# A Minibinder for a 3-Hydroxyacyl-CoA Dehydrogenase Domain

The target was a 3-hydroxyacyl-CoA dehydrogenase C-terminal domain-containing protein from Pseudomonadota.

Target sequence: MVVDSSAEALEIATKACKDAGKVPIQVKDVVGFAVNRMLFALWNEALRLVEEGACTPEDIDVGCKLGLGHPVGPFELMDLTSNTLNLQVGKILEDAYGDRFHPRPILKQVVAAGRAGRKVGRGWYKYDK

Starting binder: SYDTFEMGGFRVFQKDDENTTTIFFVSEETGKIWKYVFILDSENKFSFSIEEPTEEEKEEVLQ

Predicted structure:
Amino acid sequence: MVVDSSAEALEIATKACKDAGKVPIQVKDVVGFAVNRMLFALWNEALRLVEEGACTPEDIDVGCKLGLGHPVGPFELMDLTSNTLNLQVGKILEDAYGDRFHPRPILKQVVAAGRAGRKVGRGWYKYDK
Amino acid sequence: SYDTFEMGGFRVFQKDDENTTTIFFVSEETGKIWKYVFILDSENKFSFSIEEPTEEEKEEVLQ
């Protein structure tokens, strides 16, 4: 081990996180920040795949559930949080972190068409009222 | 109170407050519960977290 104050500080912090029984990235405040960006990075890539015609929203949702172990896929979740809100958050993240978070045209189109999500009866999917 | 519906093998319980959306996914097969919390406050600070449900919340969603 390299012996200096920054290496010792990192080791102590890592051990404290492991003693709490969680991976460090899962501590509430840190996990929330990192997961926010990763969630929207995943959503933007999912949206790009749909824009390219490579996958349907259904295919991606199944893939995330089976391949990543998520209880719900990204397009299902977008319809629960509202695509209007999802667009707002995308703009906030673009302002903070740059063009990789630029809201995808397909998301803007869905919002402009009034397809806000489950609460209005349609989003990426159609819902019974 | 919760808006309750089914989605992909889950019973879903959703509550939307002013700045916070809370969603519980309860597996119909196993009874496992996921709790998702989304916050967008008046200063446009966004937060997403996955949390452990409280014992009270477990009672509410498991009946």

All structures and binding changes came from a computational model of the interface, not from measurement.

## The first hairpin and the Pro71 patch

The first mutant changed binder glycine 8 to serine, in a loop position with no steady target contact. The predicted effect was negligible, and the baseline stood. Ser8 hydrogen-bonded to the target's Lys65 and Glu76, but such bonds may do little more than replace those made with water.

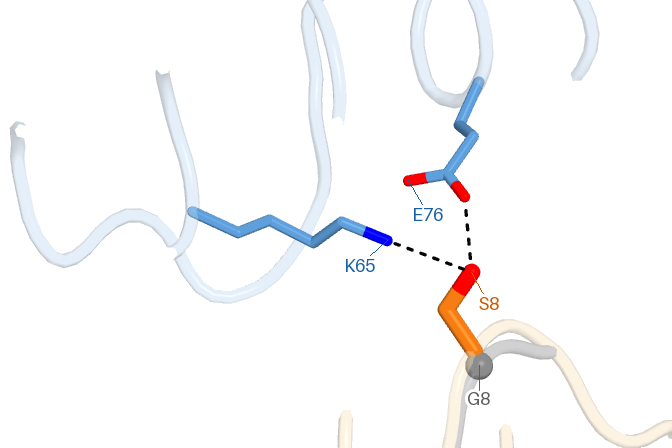
Glycine 8 to serine beside Lys65 and Glu76, with the old side chain gray, the new one orange and target residues blue. Throughout, dashed lines are the polar contacts of just the one model drawn; only those that persist from model to model count as bonds in the text.

Next came phenylalanine 10 to leucine, tryptophan 34 to arginine and lysine 45 to asparagine. Both aromatic residues had rested on the target's Pro71, while Lys45 had no regular partner. The mutant was predicted to outperform the baseline and took its place. Leu10 and Arg34 still met Pro71, and Asn45 made no steady contact, leaving the shared gain unexplained.

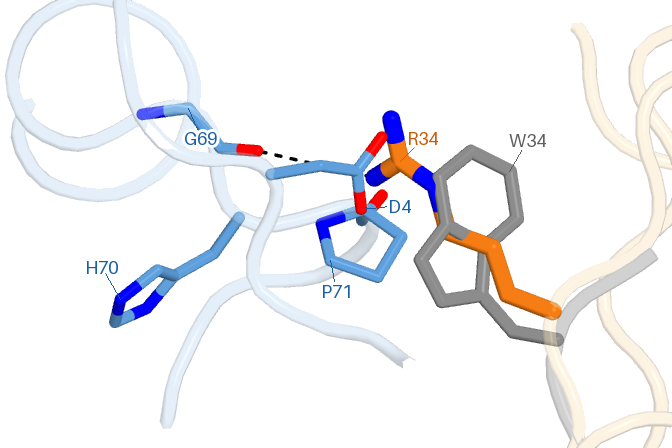
Tryptophan 34 to arginine near the target's Gly69, His70 and Pro71.

Valine 12 to methionine was paired with glutamate 52 to glutamine. Val12 had grazed the target's Leu80, and Glu52 had no lasting contact. Binding was expected to weaken, so neither was kept. Met12 only brushed the target's Val72 and Leu80, while binder Phe25 lost its packing against Leu80, possibly through crowding by the longer side chain.

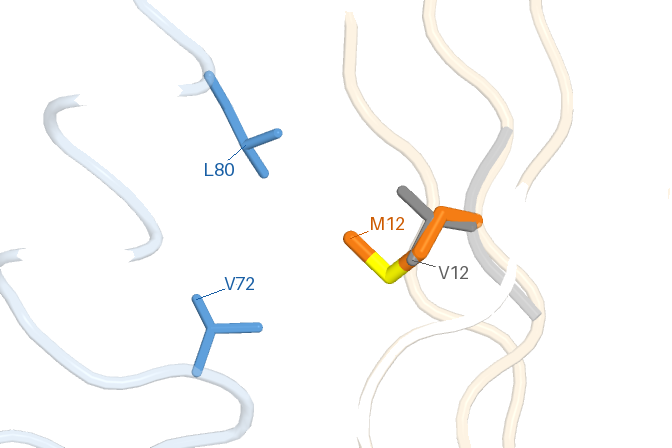
Valine 12 to methionine beside the target's Val72 and Leu80.

## Strand 5 and the Leu80 patch

Phenylalanine 48 to glutamate replaced a residue that lay against the target's Val35 and Leu39 and hydrogen-bonded through its backbone to Asn36. Predicted binding was greatly diminished, and the mutant was dropped. Glu48 kept the hydrogen bond and Leu39 but lost Val35; the binder shifted, and its Leu10 left the target's Pro71. A carboxylate was probably costly on this nonpolar surface.

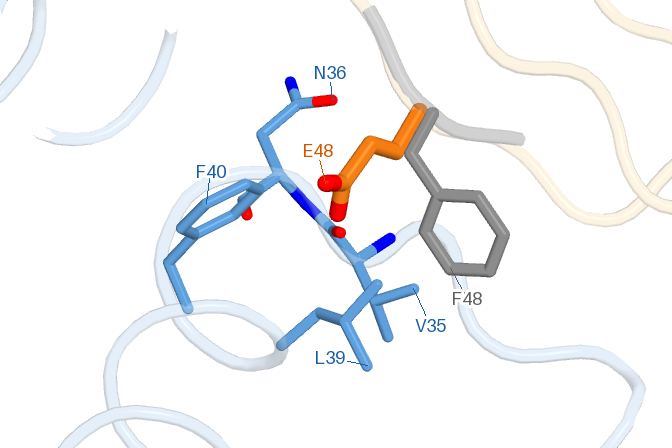
Phenylalanine 48 to glutamate among the target's Val35, Asn36, Leu39 and Phe40.

Another mutant combined valine 12 to tryptophan, glutamine 14 to aspartate and phenylalanine 48 to leucine. Val12 had skimmed the target's Leu80, Gln14 had hydrogen-bonded to that residue's backbone, and Phe48 had covered Val35 and Leu39. Modelled binding was far looser than the baseline's, and the set was discarded. No reliable pose emerged, although aspartate's shorter reach and leucine's smaller surface were plausible liabilities.

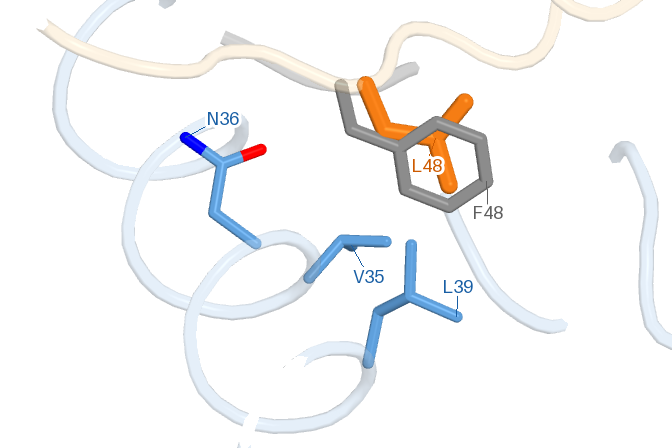
Phenylalanine 48 to leucine, overlaid on the earlier pose, near the target's Val35, Asn36 and Leu39.

Arginine 34 to histidine and isoleucine 50 to asparagine altered residues that had leaned on the target's Pro71 and brushed its Ser6, respectively. Predicted binding was essentially untouched, and the baseline remained. His34 still met Pro71, and Asn50 had no steady partner. In a shifted pose, binder Phe38 traded the target's Leu39 and Leu77 for Leu85 and Val89, one of several changes that may have balanced out.

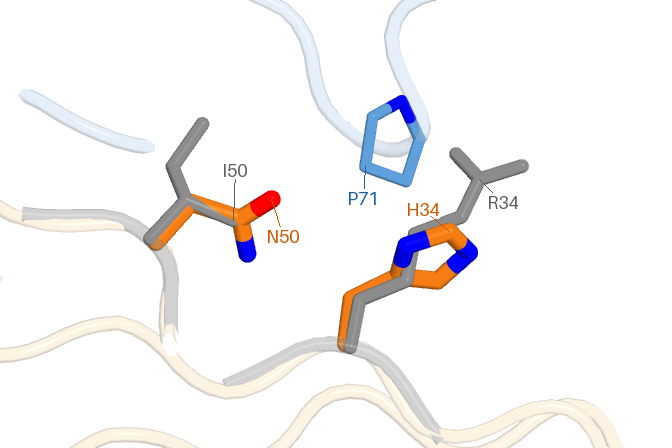
Arginine 34 to histidine and isoleucine 50 to asparagine, with the old binder overlaid on the new pose, and the target's Pro71.

Phenylalanine 5 to glutamate came with glutamine 14 to methionine and glutamate 52 to tyrosine. Phe5 had packed against the target's Leu80 and Arg118, Gln14 had bonded to the Leu80 backbone, and Glu52 had been unengaged. The prediction was strongly unfavorable, and none was retained. The model could not place the binder confidently; losing both a ring and a hydrogen-bonding amide around Leu80 may have contributed.

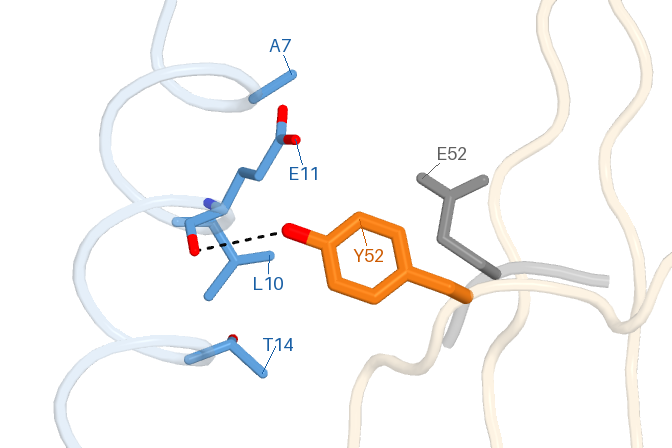
Glutamate 52 to tyrosine near the target's Ala7, Leu10, Glu11 and Thr14.

## The edge and center of the sheet

Glycine 8 to serine returned alongside serine 47 to isoleucine. Gly8 had lacked a partner, and Ser47 had only grazed the target's Asn36. This mutant was computed to outperform the baseline and succeeded it. Ser8 again bonded to the target's Lys65 and Glu76, while Ile47 settled against Gly32 and Phe33. The pose shifted, and binder Asn44 lost a hydrogen bond to the target's Gln88. Added nonpolar burial was a plausible benefit, but Ile47 was not tested alone.

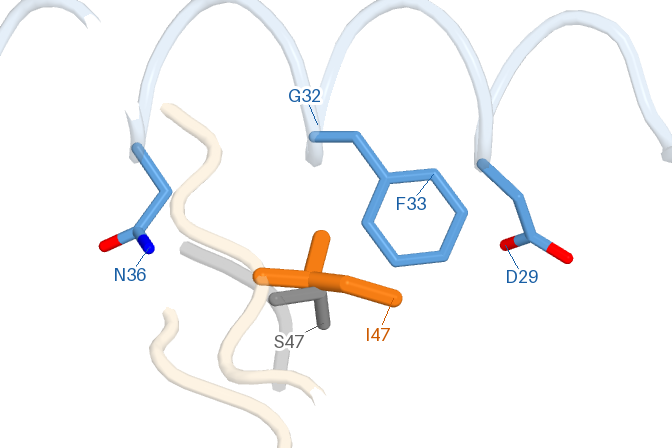
Serine 47 to isoleucine beside the target's Asp29, Gly32, Phe33 and Asn36.

Arginine 34 to lysine replaced a side chain that by then both touched the target's Pro71 and hydrogen-bonded to its Gly69 backbone. Binding was expected to persist about unchanged, and Arg34 stayed. Lys34 held neither contact, suggesting that they contributed little.

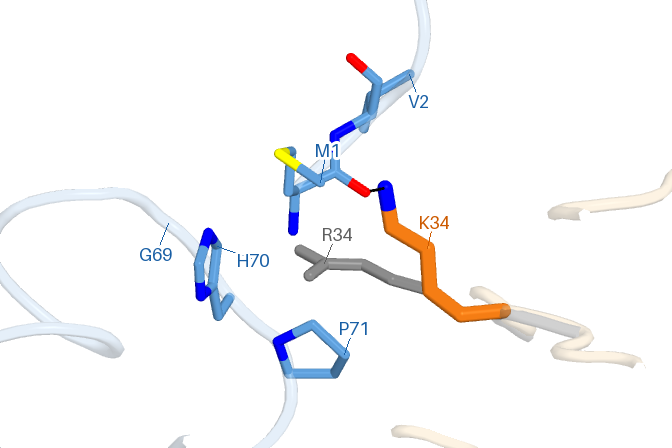
Lysine replacing arginine 34 near the target's Gly69, His70 and Pro71.

The next replacements were phenylalanine 5 to aspartate, glutamine 14 to isoleucine and phenylalanine 38 to glutamate. Phe5 and Gln14 had engaged the target's Leu80, and Phe38 had covered its Leu39, Leu77 and Thr81. Predicted binding was sharply diminished, so the baseline stood. No dependable pose was found. Two carboxylates facing largely nonpolar surfaces could have been costly, as could the missing amide.

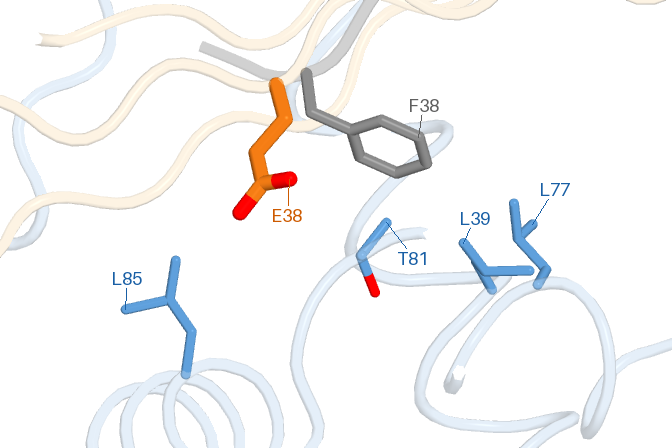
Phenylalanine 38 to glutamate among the target's Leu39, Leu77, Thr81 and Leu85.

Asparagine 44 to glycine removed a side chain that had only brushed the target's Ile92. The mutant was predicted to bind more tightly and became the baseline. Gly44 made just glancing contact with the target's Val89 and Ile92, too little to explain the gain. Glycine's backbone freedom may have eased the entry into strand 5.

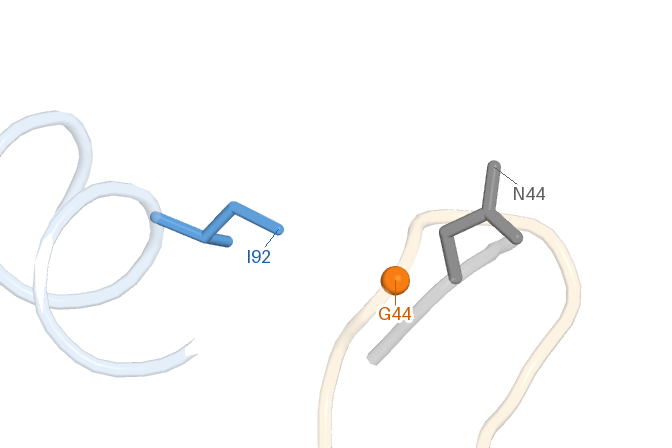
Asparagine 44 to glycine beside the target's Ile92.

Phenylalanine 46 to methionine changed a residue nestled among the target's Asn36, Phe40, Thr81, Leu85 and Val89, with a backbone hydrogen bond to Asn36. Modelled binding was practically unaffected, and Phe46 was kept. Met46 lost Phe40 and Thr81 but held the rest, while binder Asn45 took over from Asp41 against the target's Phe33. A long, flexible nonpolar chain apparently filled the site adequately.

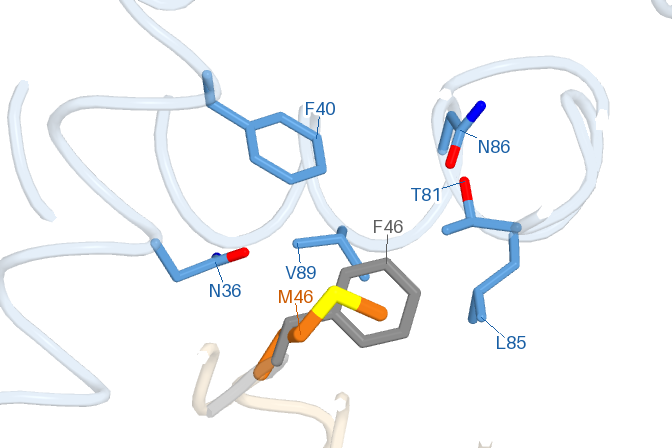
Phenylalanine 46 to methionine among the target's Asn36, Phe40, Thr81, Leu85 and Val89.

## The flanks and the nonpolar patches

Leucine 10 to glutamate was combined with glutamate 43 to alanine. Leu10 had rested on the target's Pro71, and Glu43 had grazed Ile92. The computed effect was highly unfavorable, and both were rejected. The pose was uncertain; a charge against the proline ring was one possible cause.

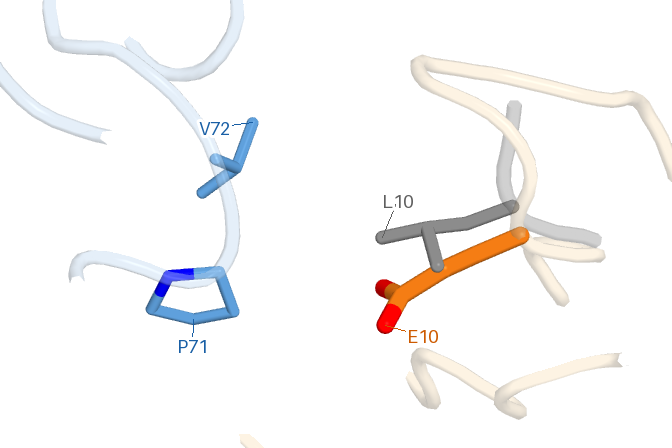
Leucine 10 to glutamate near the target's Pro71 and Val72.

Leucine 10 to asparagine followed, with isoleucine 47 to valine and glutamate 51 to lysine. On the target, Leu10 had touched Pro71, Ile47 had lain against Asp29, Gly32 and Phe33, and Glu51 had formed a salt bridge with Lys28. The mutant was predicted to perform like the baseline and was not adopted. Asn10 hydrogen-bonded to the Pro71 backbone, Val47 kept all three partners, and Lys51 lost the bridge, which seemed dispensable in this combination.

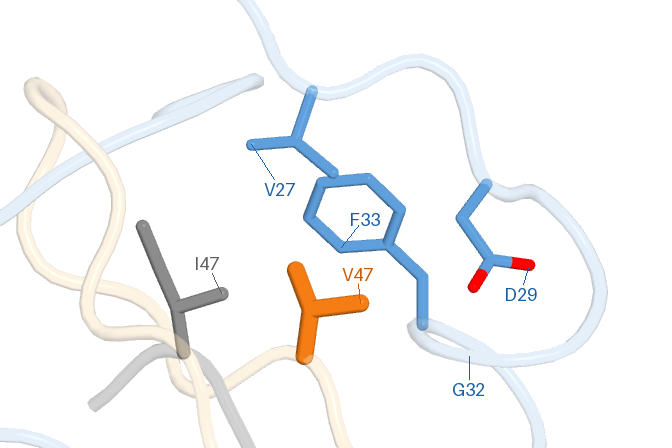
Isoleucine 47 to valine beside the target's Asp29, Gly32 and Phe33.

Aspartate 3 to glutamate joined glutamine 14 to tyrosine and phenylalanine 48 to leucine. On the target, Asp3 had paired with Arg118, Gln14 had bonded to Leu80, and Phe48 had packed against Val35, Asn36 and Leu39 while bonding backbone to backbone with Gly32. Binding was expected to weaken greatly, and the baseline held. No trustworthy pose resulted, so the loss could not be traced to one replacement.

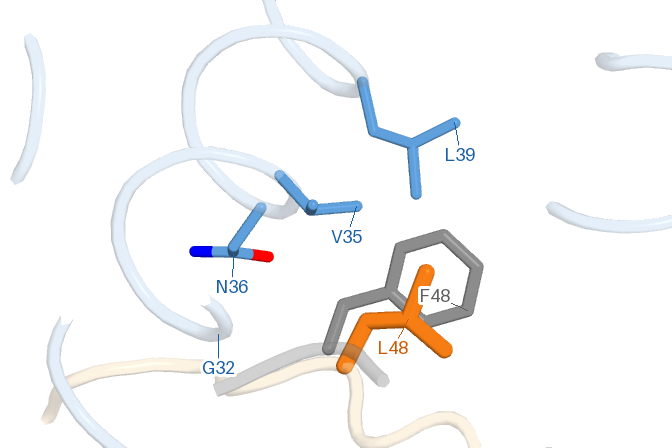
Phenylalanine 48 to leucine near the target's Gly32, Val35, Asn36 and Leu39.

Asparagine 45 to lysine restored the starting residue where Asn45 had come to rest on the target's Ile92. Predicted binding was markedly diminished, and Asn45 stayed. Lys45 lay against the target's Phe33 instead, and binder Asp41 lost its contact there. A long, charged chain probably suited these nonpolar neighbors less well than a compact, neutral one.

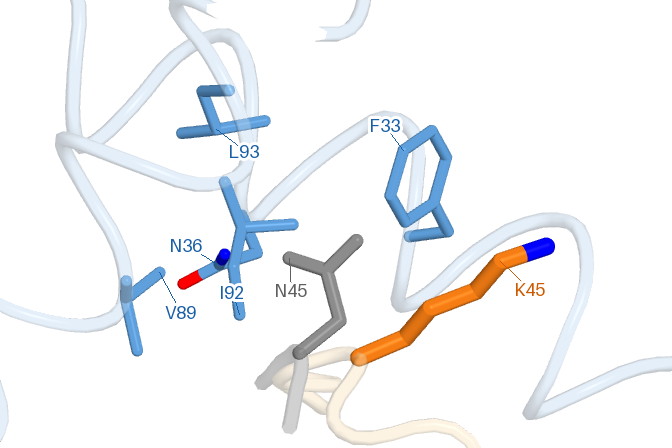
Asparagine 45 to lysine near the target's Phe33, Val89, Ile92 and Leu93.

Phenylalanine 5 to arginine and leucine 10 to lysine replaced residues that had covered the target's Leu80 and Arg118, and its Pro71, respectively. The mutant was modelled as binding far more loosely and was set aside. It had no convincing pose. Both charges would have faced nonpolar surface, and Arg5 might also have been repelled by the target's Arg118.

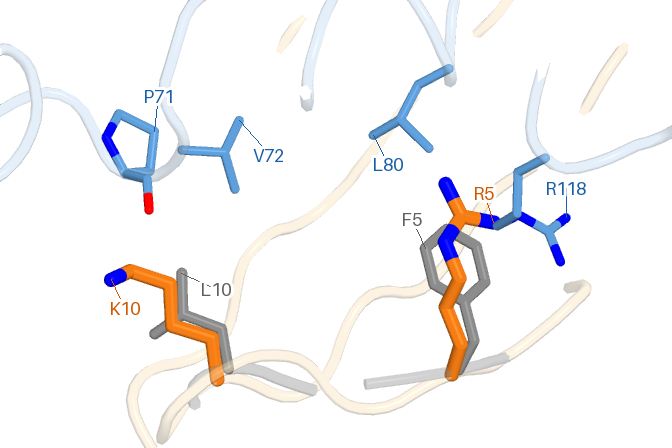
Phenylalanine 5 to arginine and leucine 10 to lysine, overlaid on the earlier pose, near the target's Pro71, Val72, Leu80 and Arg118.

Phenylalanine 38 to glutamate was then combined with glutamate 43 to valine and phenylalanine 46 to valine. The two rings had spanned the target's surface from Leu39 and Leu77 to Leu85 and Val89, while Glu43 had skimmed Ile92. Predicted binding was severely compromised, and the baseline remained. Glu38 retained only the target's Thr81, and Val43 had no steady contact. Val46 kept its backbone bond but packed against only Leu85 and Val89. Thinner nonpolar coverage was the likely cause.

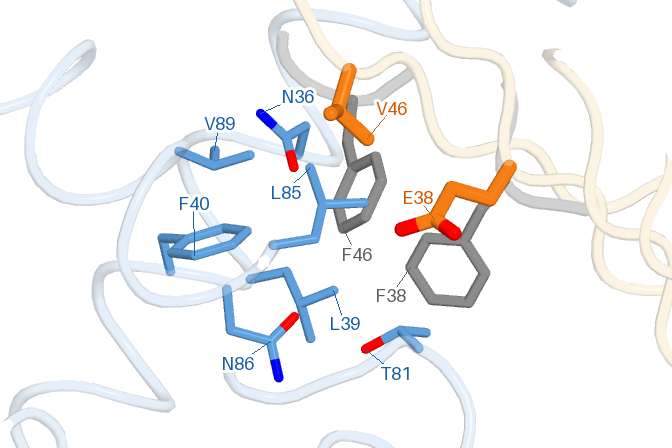
Phenylalanine 46 to valine and phenylalanine 38 to glutamate among the target's Leu39, Phe40, Leu77, Thr81, Leu85 and Val89.

## The interface as a whole

The best design was the baseline established by asparagine 44 to glycine. It also carried Ser8, Leu10, Arg34, Asn45 and Ile47, and was predicted to bind far better than the starting binder, with a confidently modelled interface.

Final binder: SYDTFEMSGLRVFQKDDENTTTIFFVSEETGKIRKYVFILDSEGNFIFSIEEPTEEEKEEVLQ

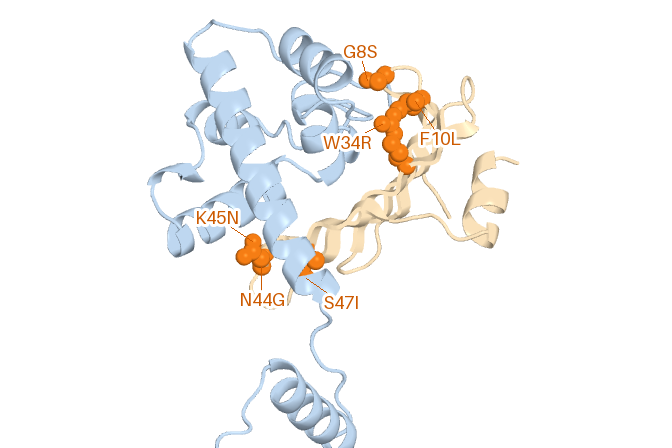
The final complex, with the target pale blue, the binder pale orange and side chains differing from the start as orange spheres.

The predictions favored a nonpolar sheet face, with strand 5 held by backbone hydrogen bonds to the target's Gly32 and Asn36. On that strand, they favored phenylalanine at binder position 48, phenylalanine or methionine at 46, and isoleucine or valine at 47. Glycine at 44 and asparagine rather than lysine at 45 were each supported by a single replacement.

Binder Phe5 and Gln14, at the target's Leu80, and binder Phe38, over its Leu39 and Leu77, appeared worth preserving: every mutant altering them fared far worse, though none was altered alone. Binder position 10 accepted uncharged side chains against the target's Pro71, and position 34 tolerated variety. The predictions chiefly argued against charges at binder positions 45 and 48 and, less certainly, at 5, 10 and 38.